The target was the molybdopterin synthase sulfur carrier subunit from Cyberlindnera fabianii.

Target sequence: MVSVRYYGPSADFTTKTEEKLTSIKTISALVQHFETEYSVNFADYVRNNCGICVNLEYIDLNEDSEMTLSEEDEVAIIPPVSSG

Starting minibinder sequence: NNLMSKAAQKSPYRFFKEHLDTYRAFMATPDKASPAIRQYKIQIVELLIRWLRKNGVDTSEVERLVERGRYNRAFELAMRLIEEQ

A model of the two together, with the target as the first chain:
């Protein structure tokens, strides 16, 4: 399974801090899962505002959307912060 | 010059560096009455600690700062240690 950890306010969209997923094979499939299971707003938030790390390595969605996710991969969704 | 090392370019450091003023301001906010703010500060520093450990860097001082609730200091030290890789 791929595990996803939702940092800070990203957990407000999912109501959970961690999720384990089967059958998610790419970063683009993961983002589609966010759209399908939560909302288009959350998927856009992740695409446009969040940092994504896979196994502690930063991912650039514009370059790595078809990056393959393996069993036991860990994904971190890291939202921006505001001073308010 | 603030050139990012090759290892740091692949780390969570890159994201925090690109938004550094915002993350510094966040880490400096009061968190005494907000468990949610404290937890996110801890999550950020722990992500950096995990990267440092994976790369063989001693994290004892960063961890000590977290234990003492010095999250801003822990964040800055962790960022500097990654930058030095």
């Amino acid at each position: 399974m791929v595990s996803v950890r939702y940092y800070g306010p990203s957990a407000d969209f999912t109501t959970k801090t961690e999720e384990k997923l089967t059958s998610i094979k790419t970063i683009s499939a993961l983002v589609q899962h966010f759209e399908t299971e939560y909302s288009v707003n959350f998927a856009d938030y992740v695409r446009n505002n969040c940092g994504i790390c896979v196994n502690l390595e930063y991912i650039d969605l514009n370059e790595d959307s078809e990056m393959t996710l393996s069993e036991e991969d860990e994904v971190a969704i890291i939202p921006p912060v505001s001073s308010g | 010059n603030n050139l990012m090392s090759k290892a740091a370019q692949k780390s969570p450091y890159r994201f925090f560096k690109e938004h550094l003023d915002t993350y510094r301001a966040f880490m400096a906010t009061p968190d005494k009455a907000s468990p949610a703010i404290r937890q996110y500060k801890i999550q950020i520093v722990e992500l950096l600690i995990r990267w440092l450990r994976k790369n063989g860097v001693d994290t004892s001082e960063v961890e000590r700062l977290v234990e003492r609730g010095r999250y801003n200091r822990a964040f800055e030290l962790a960022m500097r240690l990654i930058e030095e890789q």

Every structure and binding effect described here was predicted by computation, and none was measured.

The first candidate made Ser11Glu and Tyr40Leu in the starting binder, the initial parent. Ser11, in a loop, had grazed target Leu56 and Tyr58. Tyr40, in helix 4, had packed against target Tyr7, Gly8, Pro9, Pro79 and Val81 and hydrogen-bonded to the Pro79 backbone. Modeling suggested that the pair greatly loosened binding relative to the parent. The variant could not be placed reliably on the target. Leucine lacks tyrosine's ring and hydroxyl, a plausible cost, though Glu11 may have contributed.

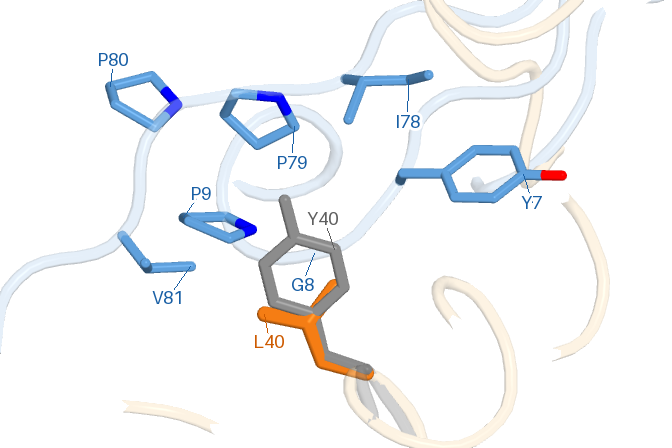
Tyr40Leu overlaid on the parent's pose near target Tyr7, Pro79 and Val81, with the old side chain gray, the new one orange and target residues blue. Dashes in these pictures mark polar contacts in a single prediction; the text goes by what most predictions agree on, which may be fewer bonds.

The next candidate combined Pro12Ile, Phe26Thr and Trp51Tyr. Pro12 in helix 2 had rested on target Cys53 and Leu56, Phe26 in helix 3 had met target Val81, and Trp51 in helix 4 had brushed target Leu56. The complex was predicted to be less tight than the parent's. Its geometry was uncertain, but trading a rigid proline and shrinking two aromatic side chains may have spoiled the hydrophobic fit.

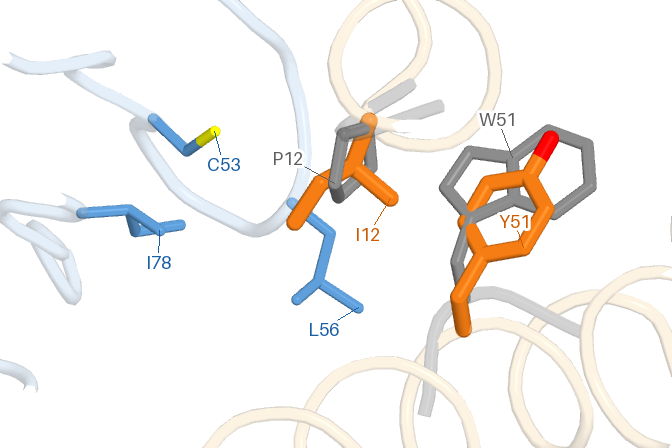
Pro12Ile and Trp51Tyr with target Cys53, Leu56 and Ile78.

Thr22Val, Tyr40Leu and Lys54Ala followed. Thr22 in helix 3 had touched target Val81, as had Tyr40 within its broad patch. Lys54 in helix 4 had hydrogen-bonded to the target's Asn55 backbone and lain against its Leu56. The mutations likely made a far looser binder than the parent, by prediction. No dependable pose emerged. Both candidates containing Leu40 had fared very poorly, which cast suspicion on it without isolating it.

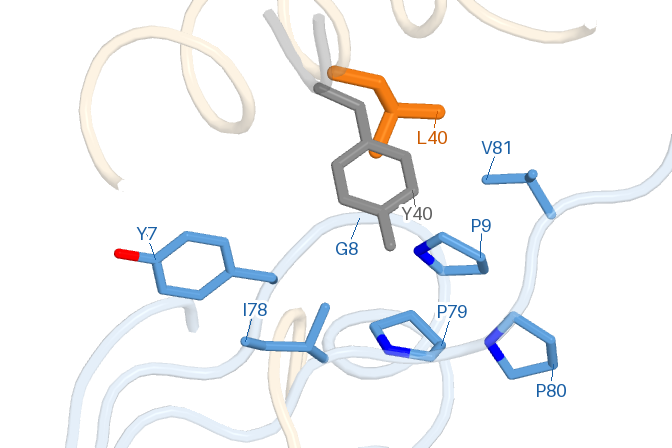
Tyr40Leu superimposed on the parent's pose, among target Tyr7, Gly8, Pro9 and Pro79.

Lys10Tyr and Thr22Tyr introduced two aromatic rings. Lys10 in helix 1 had shared a backbone-to-backbone hydrogen bond with target Tyr58, and Thr22 had leaned on target Val81. Scoring placed the candidate below the parent. Its contacts remained unresolved. A new side chain offers a backbone bond nothing directly, and tyrosine may have been too bulky at binder position 22.

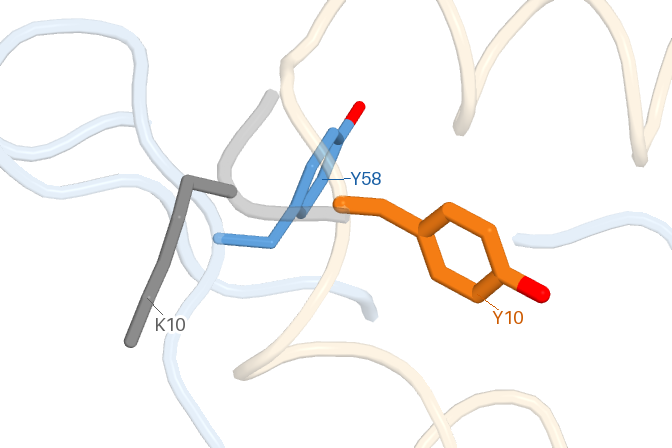
Lys10Tyr beside target Tyr58.

Phe15Tyr came with Ile37Leu. Phe15 in helix 2 had packed against target Gly51, Tyr58 and Ile78, whereas Ile37 in helix 4 had no persistent target contact. The modeled complex suggested tighter binding than the parent's, and this candidate became the parent. Tyr15 kept the packing and added a hydrogen bond to the target's Gly51 backbone, while Leu37 stayed out of the interface. Elsewhere, binder Arg50 came near the like-charged target Arg5. A hydroxyl reaching backbone from an already seated ring was the likeliest benefit, although the mutations were not tested separately.

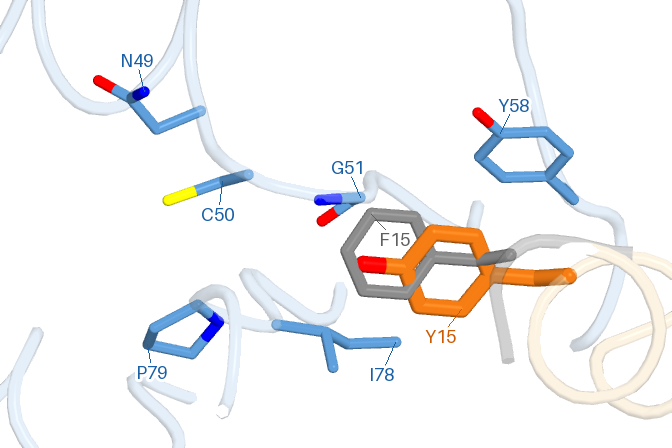
Phe15Tyr with target Gly51, Tyr58 and Ile78.

The new parent received Lys10Glu, Tyr23Ile and Leu47Ala. Here Lys10 had a salt bridge to target Asp64 besides its backbone bond. Tyr23 in helix 3 had hydrogen-bonded to the target's Pro79 backbone and touched its Val81, and Leu47 in helix 4 had met target Tyr7. The variant was predicted to bind much less tightly than the parent, with no trustworthy arrangement. The reversed charge, missing hydroxyl and reduced hydrophobic bulk could each have mattered.

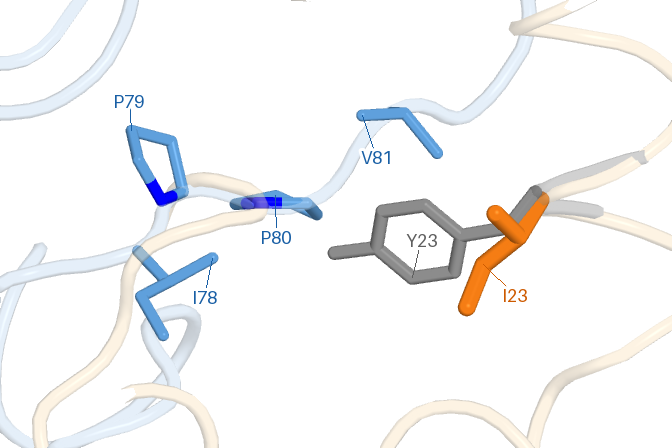
Tyr23Ile laid over the parent's pose, alongside target Ile78 through Val81.

Another candidate carried Pro12Asn, Tyr23Glu and Arg50Tyr. Pro12 had contacted target Leu56, and Tyr23 target Pro79 and Val81. Arg50 in helix 4 had lain against target Leu56, forming a salt bridge with target Glu74 while close to target Arg5. These mutations were expected to make a far looser binder than the parent. The model did not settle on a pose. Putting asparagine and glutamate against largely nonpolar surface may have been costly, as may removing the salt bridge.

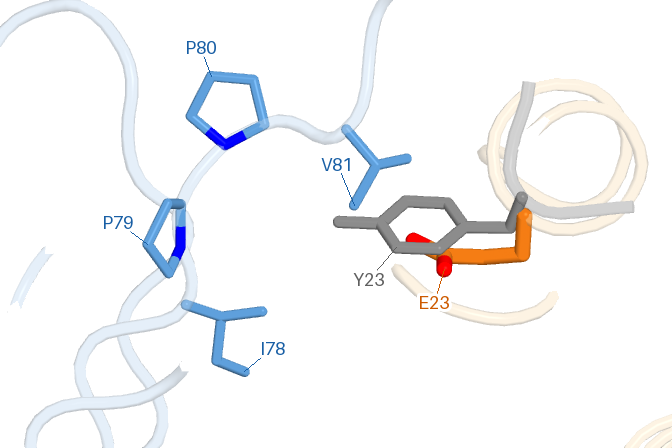
Tyr23Glu overlaid on the parent's pose near target Pro79, Pro80 and Val81.

Ser11Asp, Thr22Asp and Lys54Gln were tried together. Ser11 had skimmed target Leu56 and Tyr58, Thr22 had packed against target Val81, and Lys54 against target Leu56. Scoring put the variant far below the parent. Its interface could not be read with confidence. Aspartate is costly to strip of water, so placing it beside a valine was one possible cause.

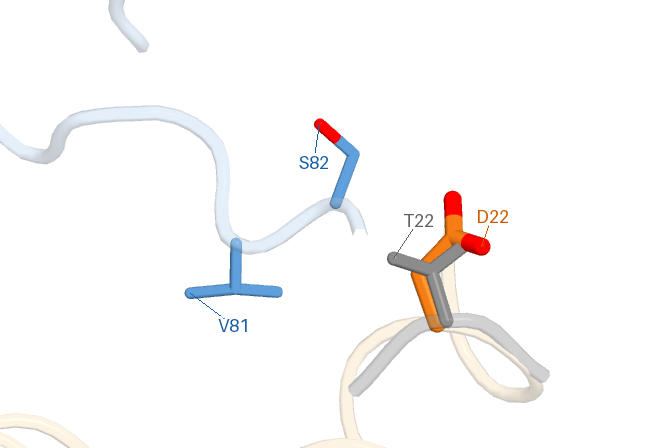
Thr22Asp superimposed on the parent's pose, with target Val81 and Ser82.

Lys10Ser and Arg50Glu replaced two positive side chains, which had formed salt bridges with target Asp64 and Glu74, respectively. Modeling suggested that they loosened binding compared with the parent. No reliable pose was available to show how Glu50 sat between the target's positive Arg5 and negative Glu74, so the contacts offered no explanation.

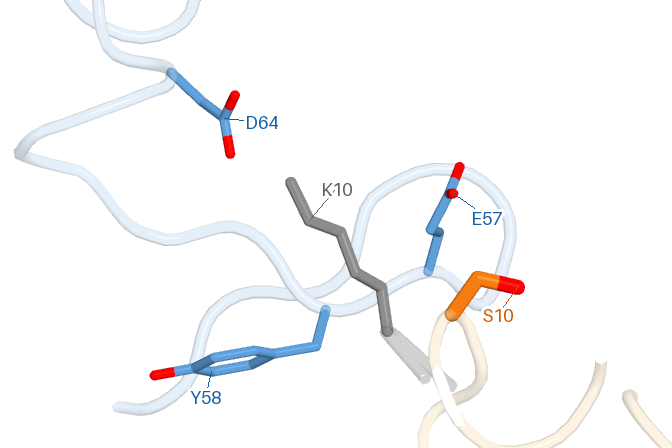
Lys10Ser with target Glu57, Tyr58 and Asp64.

Next came Ser11Val, Phe26Val and Leu47Val. Ser11 had lain at the fringe of target Leu56 and Tyr58, Phe26 on target Val81, and Leu47 on target Tyr7. The computed complex was much less tight than the parent's, and its arrangement was doubtful. Valine has less reach than phenylalanine or leucine and suits helices less well, so both packing and fold may have suffered.

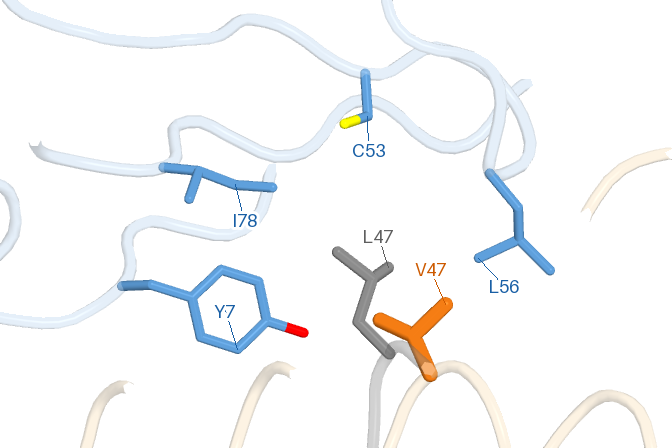
Leu47Val with target Tyr7, Cys53, Leu56 and Ile78.

Lys10Ser, Leu20Glu and Arg50Glu were then combined. Lys10 had engaged target Tyr58 and Asp64, and Arg50 had sat among target Arg5, Leu56 and Glu74. Leu20 in helix 3 had made no lasting target contact. The mutations were predicted to make a far tighter binder than the parent, and all three were carried forward.

Ser10 kept the backbone bond to target Tyr58. Glu50 formed a salt bridge with target Arg5 and still touched target Leu56, though it lay near the like-charged target Glu74. Binder Arg14 gained packing on target Tyr58, and Tyr15 now bonded to the target's Asn49 backbone and touched its Cys50. Binder Pro12 lost its packing on target Leu56, as did Thr22 and Tyr23 on target Val81. Because the other two mutations had lost without it on the same parent, Leu20Glu made the difference in this combination. Yet Glu20 had no steady target contact either. It may have acted indirectly, through the seating of helix 3 or the binder's overall charge.

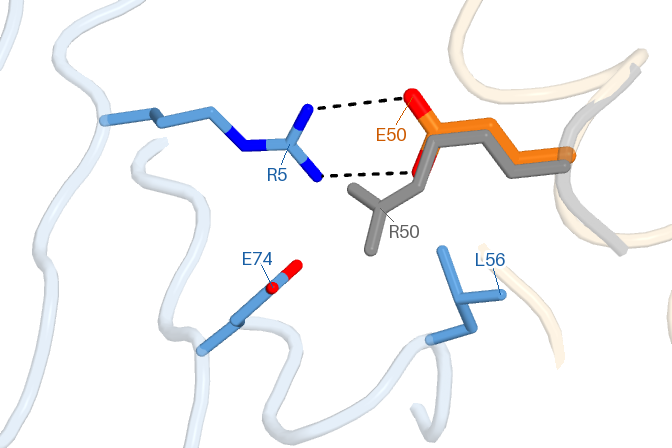
Arg50Glu with target Arg5, Leu56 and Glu74.

This parent was given Glu18Lys and Leu47Gly. Glu18 in helix 2 had only brushed target Tyr58, while Leu47 now packed against target Tyr7, Ala76 and Ile78. Scoring placed the candidate far below the parent, without a credible pose. Glycine probably left that hydrophobic patch uncovered and weakened helix 4, though the charge reversal could have shared the blame.

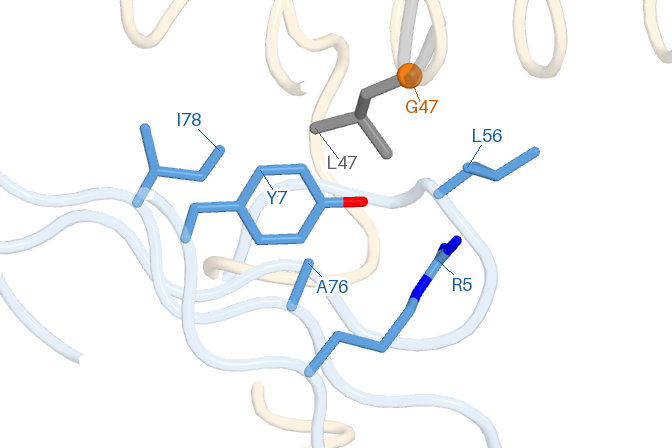
Leu47Gly laid over the parent's pose, near target Tyr7, Ala76 and Ile78.

Glu18Asp and His19Gln altered neighboring residues. Both had lightly touched target Tyr58, and His19, in a loop, had also grazed target Asn49. The modeled complex suggested much looser binding than the parent's. Asp18 remained marginal, and Gln19 had no stable contact. Binder Phe16 came off target Ile78 and Ala25 off target Ser82, while binder Tyr15 gained a bond to the target's Ile78 backbone and binder Thr22 and Phe26 packed against target Val81. These mixed shifts did not explain so large a drop.

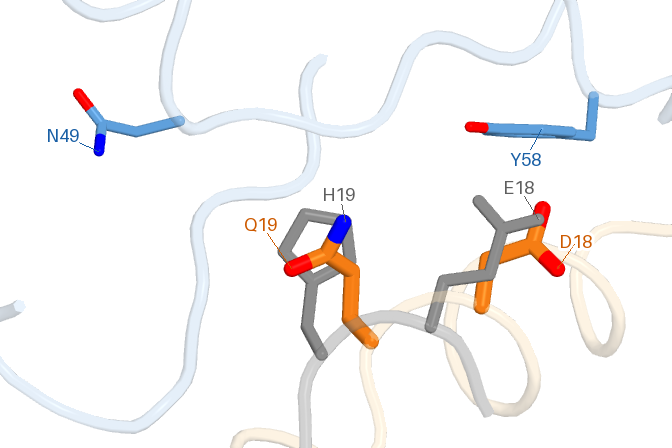
Glu18Asp and His19Gln with target Asn49 and Tyr58.

Ser10Asn was paired with Thr22Ser. Ser10 had held the backbone bond to target Tyr58, and Thr22 had packed against target Pro80 and hydrogen-bonded to the target's Val81 backbone. The variant was predicted to bind far less tightly than the parent. Both new residues nevertheless preserved those contacts. Binder Ala25 left target Ser82, while Tyr15 reached target Pro80 and Phe26 target Val81. The contacts gave no clear cause, though asparagine's poor fit in helices might have contributed.

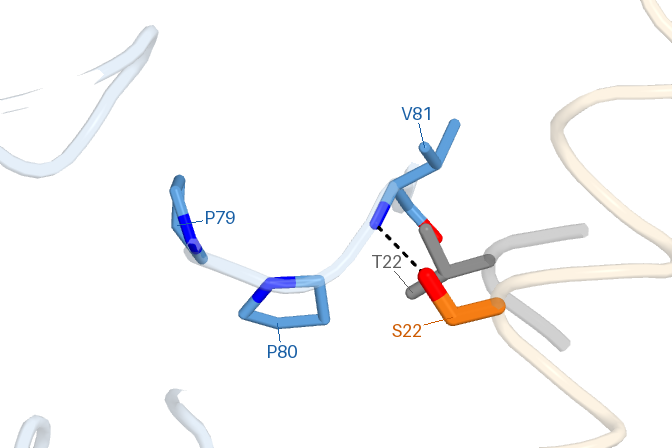
Thr22Ser beside target Pro79, Pro80 and Val81.

A related candidate carried Ser10Asn, Glu18Lys and Thr22Ser. Ser10 and Glu18 had adjoined target Tyr58, and Thr22 had held target Pro80 and Val81. The set was expected to make a much looser binder than the parent. Asn10 kept the backbone bond and added packing on target Glu57, and Lys18 stayed peripheral, but Ser22 now only skimmed target Val81. Binder Tyr15 switched its hydrogen bond from target Asn49 to Gly51 and left target Pro79, and binder Ala25 lost target Val81. Despite some gains elsewhere, a poorer hold on the target's C-terminal tail may have contributed.

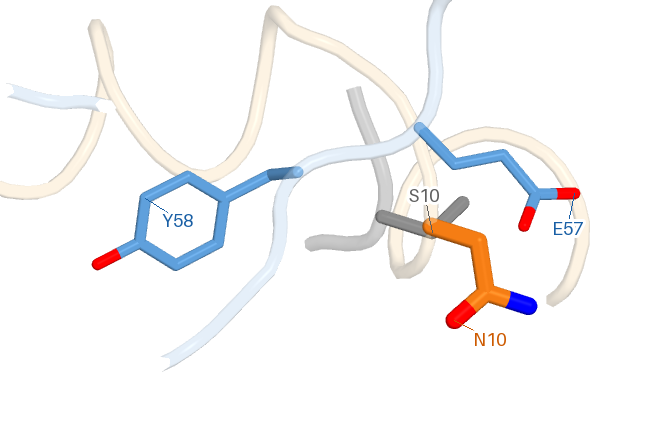
Ser10Asn with target Glu57 and Tyr58.

Gln43Phe, Leu47Tyr and Glu50Val all fell in helix 4. Gln43 had packed against target Tyr7 and bonded to the target's Gly8 backbone, Leu47 had covered target Tyr7, Ala76 and Ile78, and Glu50 had paired with target Arg5. Scoring ranked the variant far below the parent. Its placement was uncertain. The new side chains could supply neither that hydrogen bond nor the salt bridge, and the rings may have crowded target Tyr7.

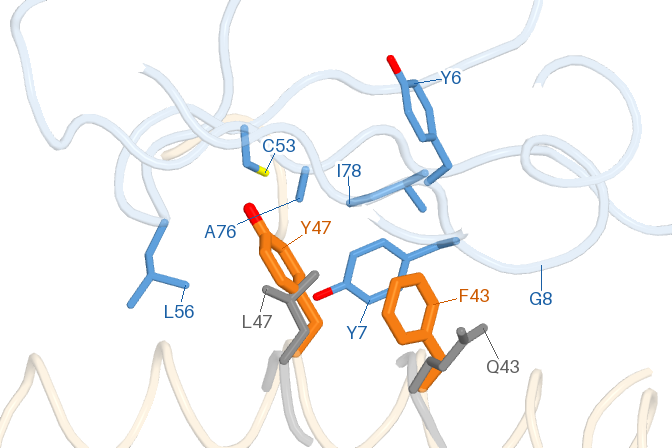
Leu47Tyr and Gln43Phe overlaid on the parent's pose, with target Tyr7, Gly8, Ala76 and Ile78.

Tyr15Trp and Ala25Leu enlarged two side chains. Tyr15 had bonded to the target's Asn49 backbone and packed against its Cys50, Gly51, Tyr58, Ile78 and Pro79. Ala25 in helix 3 had lain against target Val81, Ser82 and Ser83. The modeled complex suggested far looser binding than the parent's. Trp15 kept much of the packing but lost the hydrogen bond, and Leu25 met target Ser83 and Gly84, farther along the tail. Binder Thr22 lost its hold on target Pro80 and Val81, while binder Tyr23 engaged target Pro79 and Val81. Extra bulk at either site may have displaced the tail.

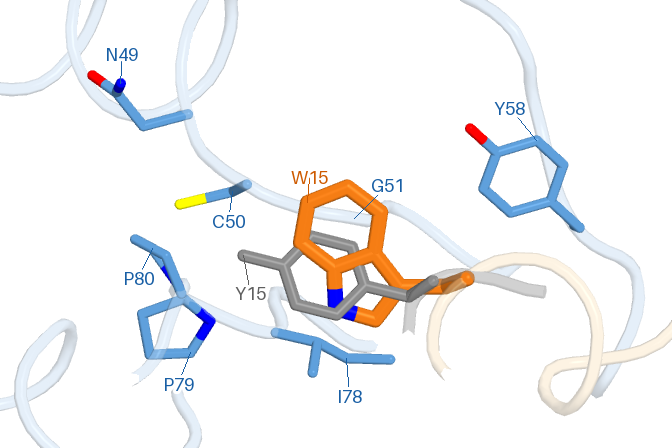
Tyr15Trp with target Asn49, Gly51, Tyr58 and Ile78.

The best design overall carried Lys10Ser, Phe15Tyr, Leu20Glu, Ile37Leu and Arg50Glu. It ranked far above the start and had a confidently predicted interface.

Final sequence: NNLMSKAAQSSPYRYFKEHEDTYRAFMATPDKASPALRQYKIQIVELLIEWLRKNGVDTSEVERLVERGRYNRAFELAMRLIEEQ

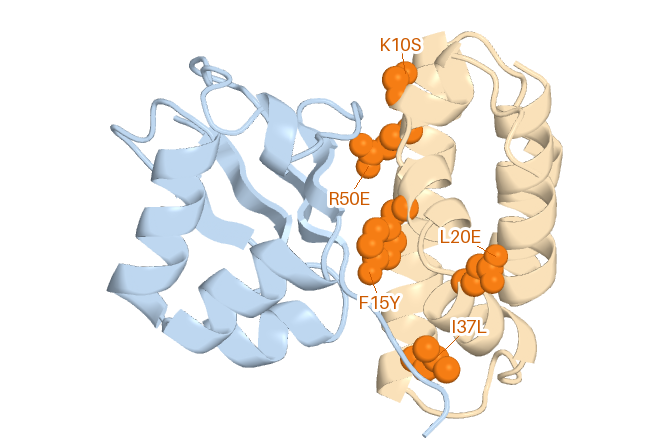
The whole final complex, with the target pale blue, the binder pale orange and side chains that differ from the start as orange spheres.

The predictions favored a binder that covered the target's hydrophobic surface around Tyr7, Leu56, Tyr58 and Ile78 while hydrogen-bonding to nearby backbone. Tyrosines at binder positions 15 and 40 did both jobs, bonding to target Asn49 and Pro79. Binder Pro12, Phe16, Ile44, Leu47 and Trp51 supplied nonpolar packing, and binder Gln43, Lys54 and the main chain of Ser10 added bonds to target backbone. Compact Thr22 and Ala25 suited the target's tail. Glutamate at binder position 50, facing target Arg5, was favored only together with glutamate at position 20, outside the interface.

The predictions disfavored candidates that replaced binder Tyr40 with leucine, shrank or enlarged Leu47, or put bulk or charge against the target's tail. Even conservative changes involving binder positions 10, 18, 19 and 22 fared poorly in the final design. Because these mutations came in groups, each caution applied more firmly to the combination than to any single residue.